Researcher: The target is a nuclear transport factor 2 family protein from Actinomycetes.

Target sequence: MSAFPDNLRKAISTHDLEALVACFTQDYRCDMPTHPARSFVGQDVVRKNWTGLFARVPDIEARVLRSVQDGDVVWSEWEMTGTAVDDTRFLARGVVVAHTEGDRVAQANFYLDPVERDGA

Starting minibinder: SSRSREEYAEALRRLARSFISFMAEFKRVFENSNAENREKLFEILMAFLRRYLERLERIEREARRR

The predicted pose of the binder on its target:
């Protein structure tokens, strides 16, 4: 298994749910500071959330635009694109600050959201 | 209404807290980085700020509708 962020990028872009879940520790903590109610703990929630996203955006692809590693902390900028099942364009952009244990993410702050198409 | 003003103020406080949290971590990694990584971190900061601005503009638009 490659290291974050490339392991996660590959799993998303190949639609490999179990490889995606394996990018995180069993007790992974996901913090979403701008959407605190969406924060969660555990691989089971990763599986649930990404099952839903793969169903909504079946051709989703992910790119890591750049990353910086500082010890066990990886700063990465992401773009995800695809076509949602309602034929609208899916676009998400932002930053993930990941705290790793080996090749797996143990905790992350997600500053990554869908981009509103009209800016409204 | 006072409820609408409270919701607006809370949205702004939440956004400000997220900014401070991001910048506290960012300062540490920036100070520890070489010139090449500082260039990448600047672009990462710009990506964060673009998201931050869009959220702020949304909060302002929602407040004006009330």

Modeller: All structures and binding changes here come from a model's predictions for each variant, not from measurements.

Researcher: Should changing the binder's alanine 47 to proline be considered a gain of binding?

Modeller: No, it is predicted to lose a great deal. Both residues rest against the target's Glu77, but proline lacks a backbone amide hydrogen and probably distorts the binder's second helix. The binder shifts: its Ser21 picks up the target's Pro33 and Tyr111, while links to the target's His99, Arg66 and Glu116 break. The starting design remains the current lead.

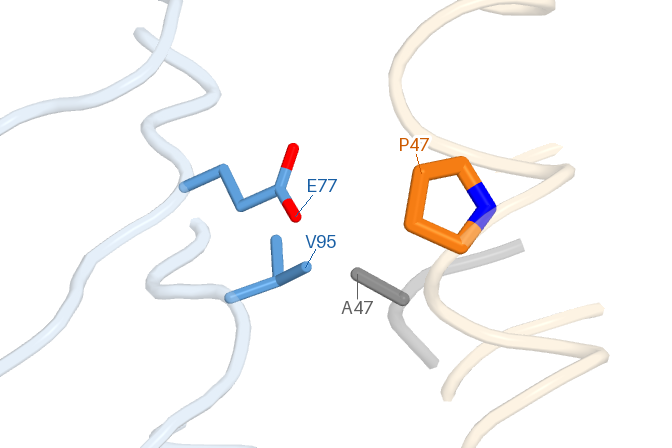
Alanine 47 to proline near the target's Glu77 and Val95, with the old side chain gray, the new one orange and target residues blue. These views use one predicted model apiece and draw its polar contacts as dashes; a bond that most other predictions lack is treated as absent in the text.

Researcher: Should arginine 61 to glutamate bind worse than the current lead?

Modeller: No, it should bind about the same. Binder Arg61, late in the second helix, forms a salt bridge with Glu116 in a target loop. Glutamate makes no lasting contact, so the bridge seems to contribute little. The lead stands.

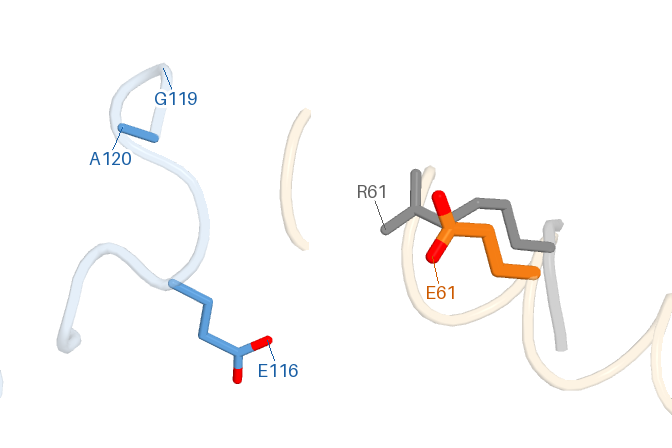
Arginine 61 to glutamate, with the target's Glu116, Gly119 and Ala120.

Researcher: Would swapping in arginine 61 to isoleucine improve our hit?

Modeller: No, the prediction is a lateral move, and it is not kept. The bridge to the target's Glu116 goes, and the hydrophobic side chain finds nothing steady to rest on.

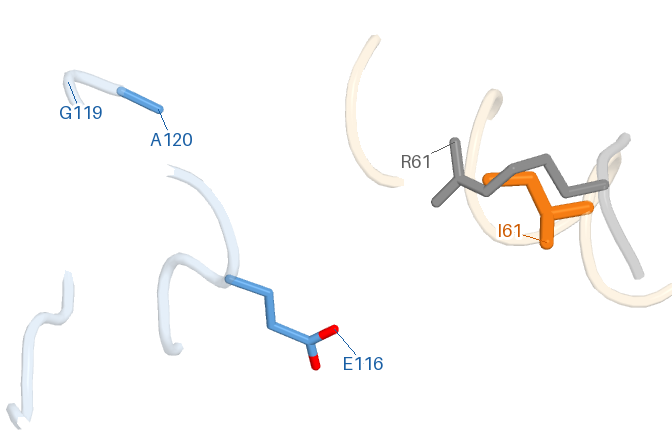
Arginine 61 to isoleucine, with the target's Glu116, Gly119 and Ala120.

Researcher: Does arginine 61 to glutamine gain binding?

Modeller: No, predicted binding is neutral, so the lead stays. Glutamine could hydrogen bond to the target's Glu116 in place of the salt bridge, but it settles on no partner.

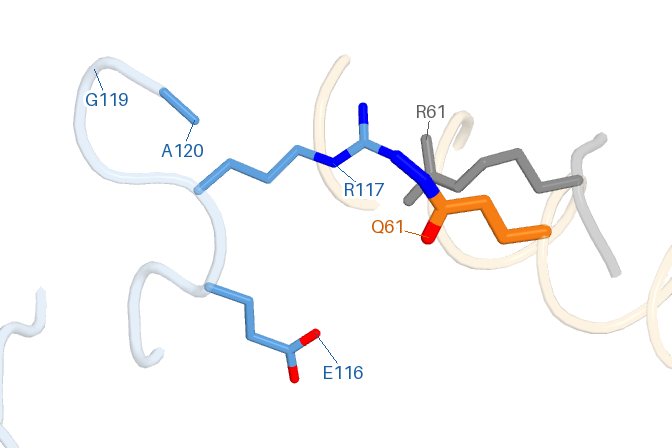
Arginine 61 to glutamine, with the target's Glu116, Arg117, Gly119 and Ala120.

Researcher: Is a variant with arginine 14 to histidine, isoleucine 44 to asparagine and arginine 55 to lysine weaker than the current lead?

Modeller: Yes, it is predicted to be far weaker, and is dropped. In the lead, binder Arg14 hydrogen bonds to the backbone of the target's Thr34 and touches Pro36. Binder Ile44 nestles against the target's Arg66, Trp75 and Val95, and binder Arg55 pairs with the target's Asp113. The variant cannot be placed reliably, so its contacts are unknown. A polar asparagine on that largely hydrophobic patch is a plausible cause, but the replacements are not separated.

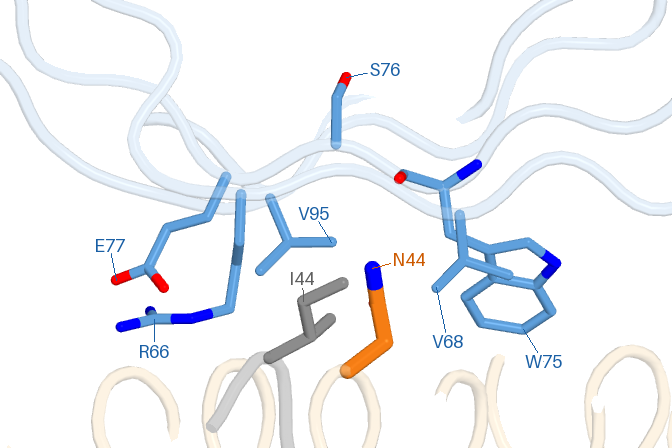
Isoleucine 44 to asparagine, with target residues including Arg66, Trp75 and Val95.

Researcher: Would we do better with arginine 14 to isoleucine, glutamate 25 to tyrosine and phenylalanine 26 to isoleucine?

Modeller: No, that is a large predicted setback, and the lead holds. All lie in the binder's first helix. Ile14 touches the target's Thr34 and Pro36 but cannot make arginine's hydrogen bond. Tyr25 lies against the target's Trp75, Val97 and His99, giving up glutamate's hydrogen bonds to His99 and Asn109. Ile26 still meets the target's Trp75, without an aromatic ring. Lost hydrogen bonds or a poorer fit could each be responsible.

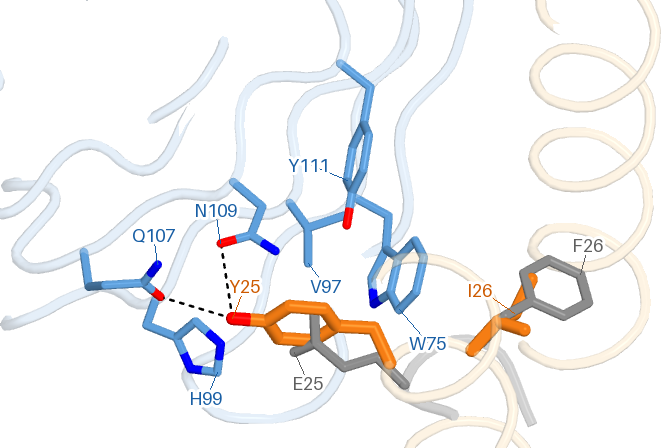
Glutamate 25 to tyrosine and phenylalanine 26 to isoleucine, with target residues including Trp75, Val97, His99 and Asn109.

Researcher: Do asparagine 37 to isoleucine, lysine 40 to tryptophan and leucine 41 to isoleucine together give a gain?

Modeller: No, modelled binding falls sharply, so they are discarded. These second-helix positions surround the target's Val68. Ile37 and Trp40 keep that contact, and Ile37 adds the target's Asp70. Ile41, however, only grazes Val68 and loses leucine's contact with the target's Trp75. Elsewhere, binder Ser21 and Glu25 gain some packing, while bonds to the target's Asn109 and Glu116 vanish. Uncovering part of Trp75 may matter, though no replacement can be singled out.

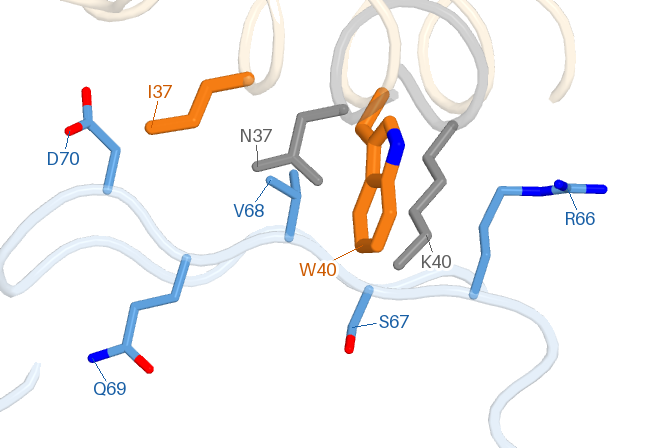
Lysine 40 to tryptophan and asparagine 37 to isoleucine, with the target's Arg66 through Asp70.

Researcher: Should isoleucine 44 to tyrosine bind less well than the current lead?

Modeller: Yes, much less well in the prediction, and it is set aside. Isoleucine fits against the target's Arg66, Trp75 and Val95, whereas tyrosine leaves no dependable binding arrangement. I infer that this spot needs a compact hydrophobic side chain, which would also fit the result for the variant containing asparagine here.

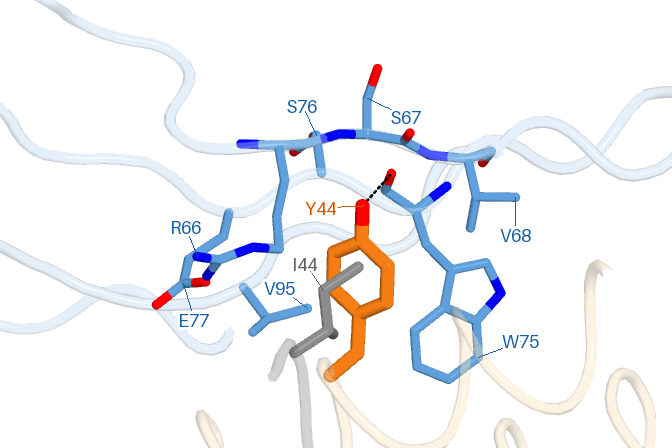
Isoleucine 44 to tyrosine, with target residues including Arg66, Val68, Trp75 and Val95.

Researcher: Would arginine 61 to histidine be an improvement?

Modeller: No, it is expected to be a sideways step, leaving the lead unchanged. Histidine also gives up the bridge to the target's Glu116 and holds no other contact. Such different side chains faring alike suggests an exposed, undemanding position.

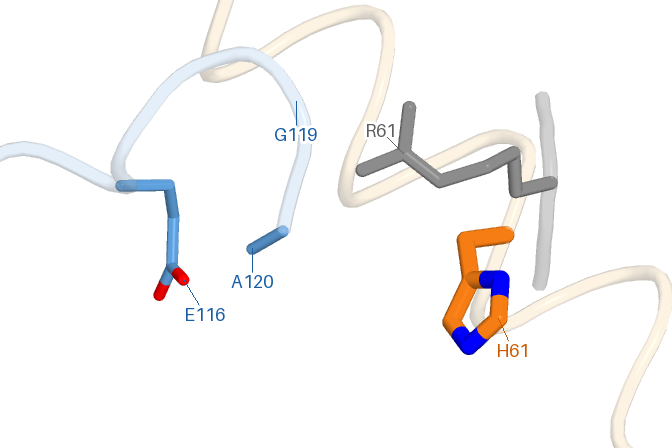
Arginine 61 to histidine, with the target's Glu116, Gly119 and Ala120.

Researcher: Does arginine 55 to asparagine count as a gain-of-binding variant?

Modeller: Yes, it gains predicted binding and becomes the current lead. This second-helix position trades a salt bridge with the target's Asp113 for a hydrogen bond to the same residue. The shorter, less flexible side chain may fit more easily beside the target's loops, although the contacts alone do not explain the gain.

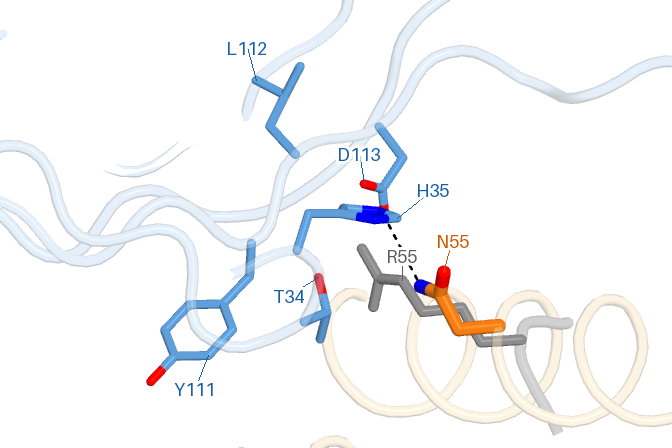
Arginine 55 to asparagine, with target residues including Thr34, His35 and Asp113.

Researcher: Should glutamate 43 to arginine bind worse than this lead?

Modeller: No, about equally by prediction, and it is not adopted. Both second-helix side chains lie against the target's Arg66, but arginine brings like charges together. Meanwhile, binder Asn55 gains a hydrogen bond to the target's His35. The effects may cancel, or solvent may soften the repulsion.

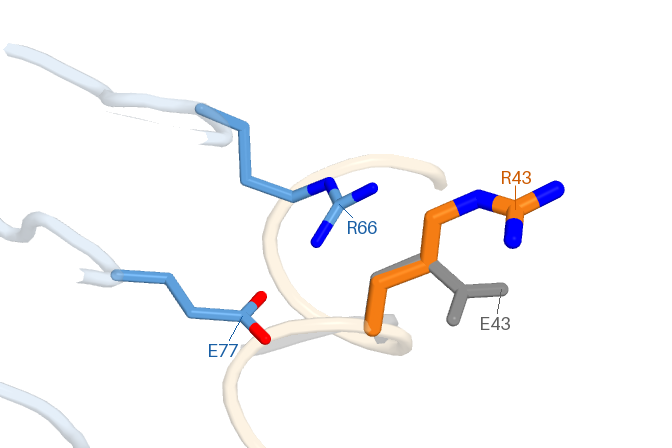
Glutamate 43 to arginine, with the target's Arg66 and Glu77.

Researcher: Would switching to serine 18 to alanine improve our hit?

Modeller: No, the computed change is lateral, so the lead stays. Serine, in the first helix, sits against the target's Pro33. Alanine keeps that contact and also reaches the target's Thr34, so the hydroxyl appears unnecessary.

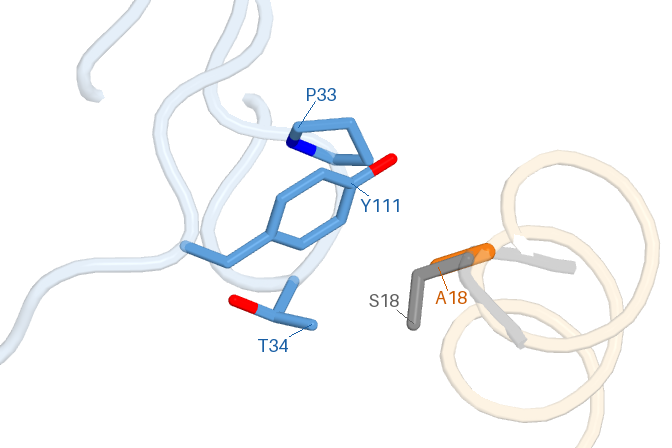
Serine 18 to alanine, with the target's Pro33, Thr34 and Tyr111.

Researcher: Is there a gain from asparagine 37 to aspartate, arginine 58 to glutamine and arginine 65 to alanine?

Modeller: No, predicted binding is level, and none is carried forward. Binder Asp37 meets the target's Val68 as the similarly shaped asparagine does. In the lead, binder Arg58 only brushes the target's His35 and Glu116, and binder Arg65 its Gly119. Their replacements make no stable contact, but there is apparently little to lose.

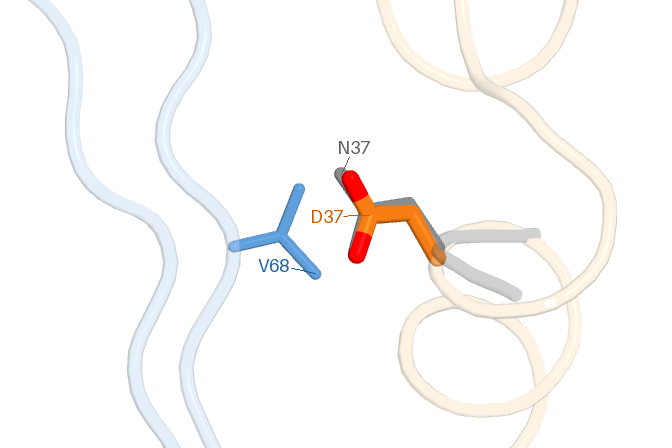
Asparagine 37 to aspartate, with the target's Val68.

Researcher: Should arginine 14 to proline, asparagine 32 to aspartate and arginine 65 to phenylalanine weaken binding?

Modeller: No, the variant should roughly match the lead, which stays. Binder Pro14 touches the target's Pro36, as arginine does in this lead. Binder Asn32 skims the target's Asp70, and aspartate puts a like charge beside it. Binder Phe65 loses arginine's faint touch on the target's Gly119. These positions probably lie at the rim, where even a proline or a charge mismatch can be absorbed.

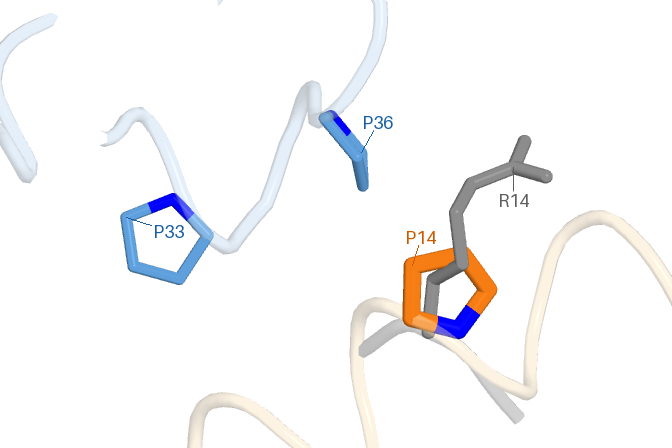
Arginine 14 to proline, with the target's Pro33 and Pro36.

Researcher: Would serine 18 to alanine, serine 21 to isoleucine and asparagine 32 to arginine improve on the current lead?

Modeller: Yes, a predicted improvement, and this first-helix trio joins Asn55 in the new lead. Binder Ala18 stays against the target's Pro33. Binder Ser21 hardly reaches the target's Asn109 and Tyr111, whereas Ile21 puts a hydrophobic side chain on Pro33. Binder Arg32 turns a glancing contact with the target's Asp70 into a salt bridge. The gain comes despite binder Glu54 nearing the target's like-charged Glu116. Since Ala18 alone is neutral, Ile21, Arg32 or the combination probably accounts for it.

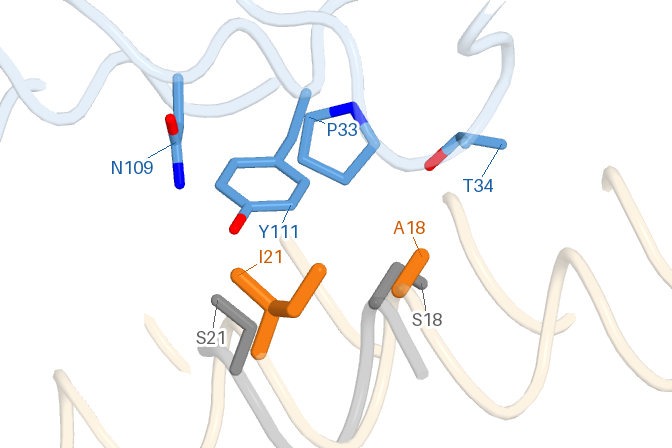
Serine 18 to alanine and serine 21 to isoleucine, with the target's Pro33, Thr34, Asn109 and Tyr111.

Researcher: Does lysine 40 to alanine gain binding?

Modeller: No, it is neutral in the model and is not retained. Binder Lys40 leans on the target's Val68, while alanine scarcely reaches Val68 or Arg66. That packing seems dispensable, perhaps because binder Asn37 and Leu41 also cover Val68.

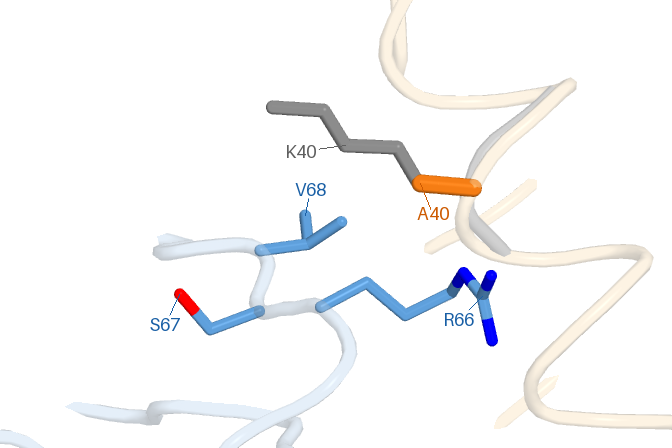
Lysine 40 to alanine, with the target's Arg66, Ser67 and Val68.

Researcher: Should valine 29 to serine bind worse than the current lead?

Modeller: No, its expected binding is similar, and the lead is unchanged. Valine, in the first helix, rests on the target's Asp70 and Trp75. Serine keeps those contacts and hydrogen bonds to both, while binder Asn55 loses its touch on the target's Thr34. The new bonds may simply offset the lost hydrophobic surface.

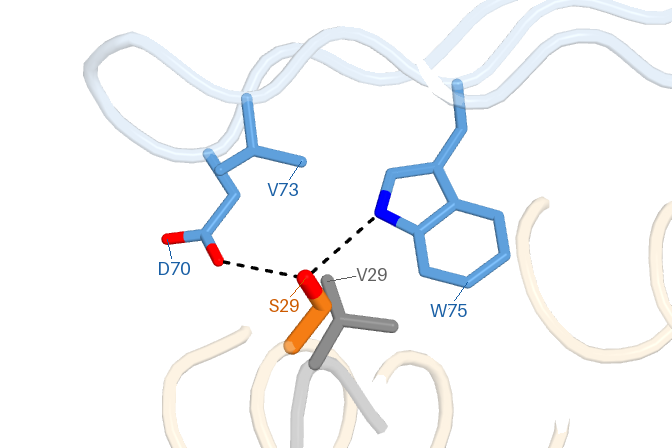
Valine 29 to serine, with the target's Asp70, Val73 and Trp75.

Researcher: Which design is best overall?

Modeller: The current lead, which carries serine 18 to alanine, serine 21 to isoleucine, asparagine 32 to arginine and arginine 55 to asparagine. It is predicted to bind better than the start, with a confidently modelled interface.

Final sequence: SSRSREEYAEALRRLARAFIIFMAEFKRVFERSNAENREKLFEILMAFLRRYLENLERIEREARRR

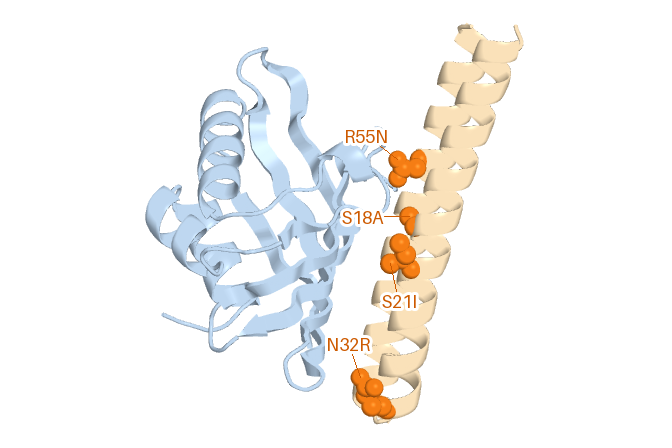
The final complex, with the target pale blue, the binder pale orange and side chains that differ from the start as orange spheres.

Researcher: What does this target want from a binder?

Modeller: The predictions favor two helices laying hydrophobic side chains across the target's strands. Binder Phe22, Phe26, Leu41 and Ile44 gather on the target's Trp75, and binder Phe22 and Phe48 cover its Tyr111. The clearest single-replacement evidence supports compact, hydrophobic Ile44 and helix-friendly Ala47.

Around that core, they favor a short polar asparagine at binder position 55 for the target's Asp113. They also favor, as a set, binder Ala18 and Ile21 against the target's Pro33 with binder Arg32 opposite its Asp70. Binder Glu25 and Arg50 retain polar links to the target's His99 and Glu77. Binder positions 40, 43 and 61 appear forgiving, and 29 accepts serine.

The predictions argue against proline at binder position 47 and a bulky tyrosine at 44. Asparagine at 44, or replacing Glu25, Phe26 or Leu41, also looks risky, though that evidence comes only from combined replacements.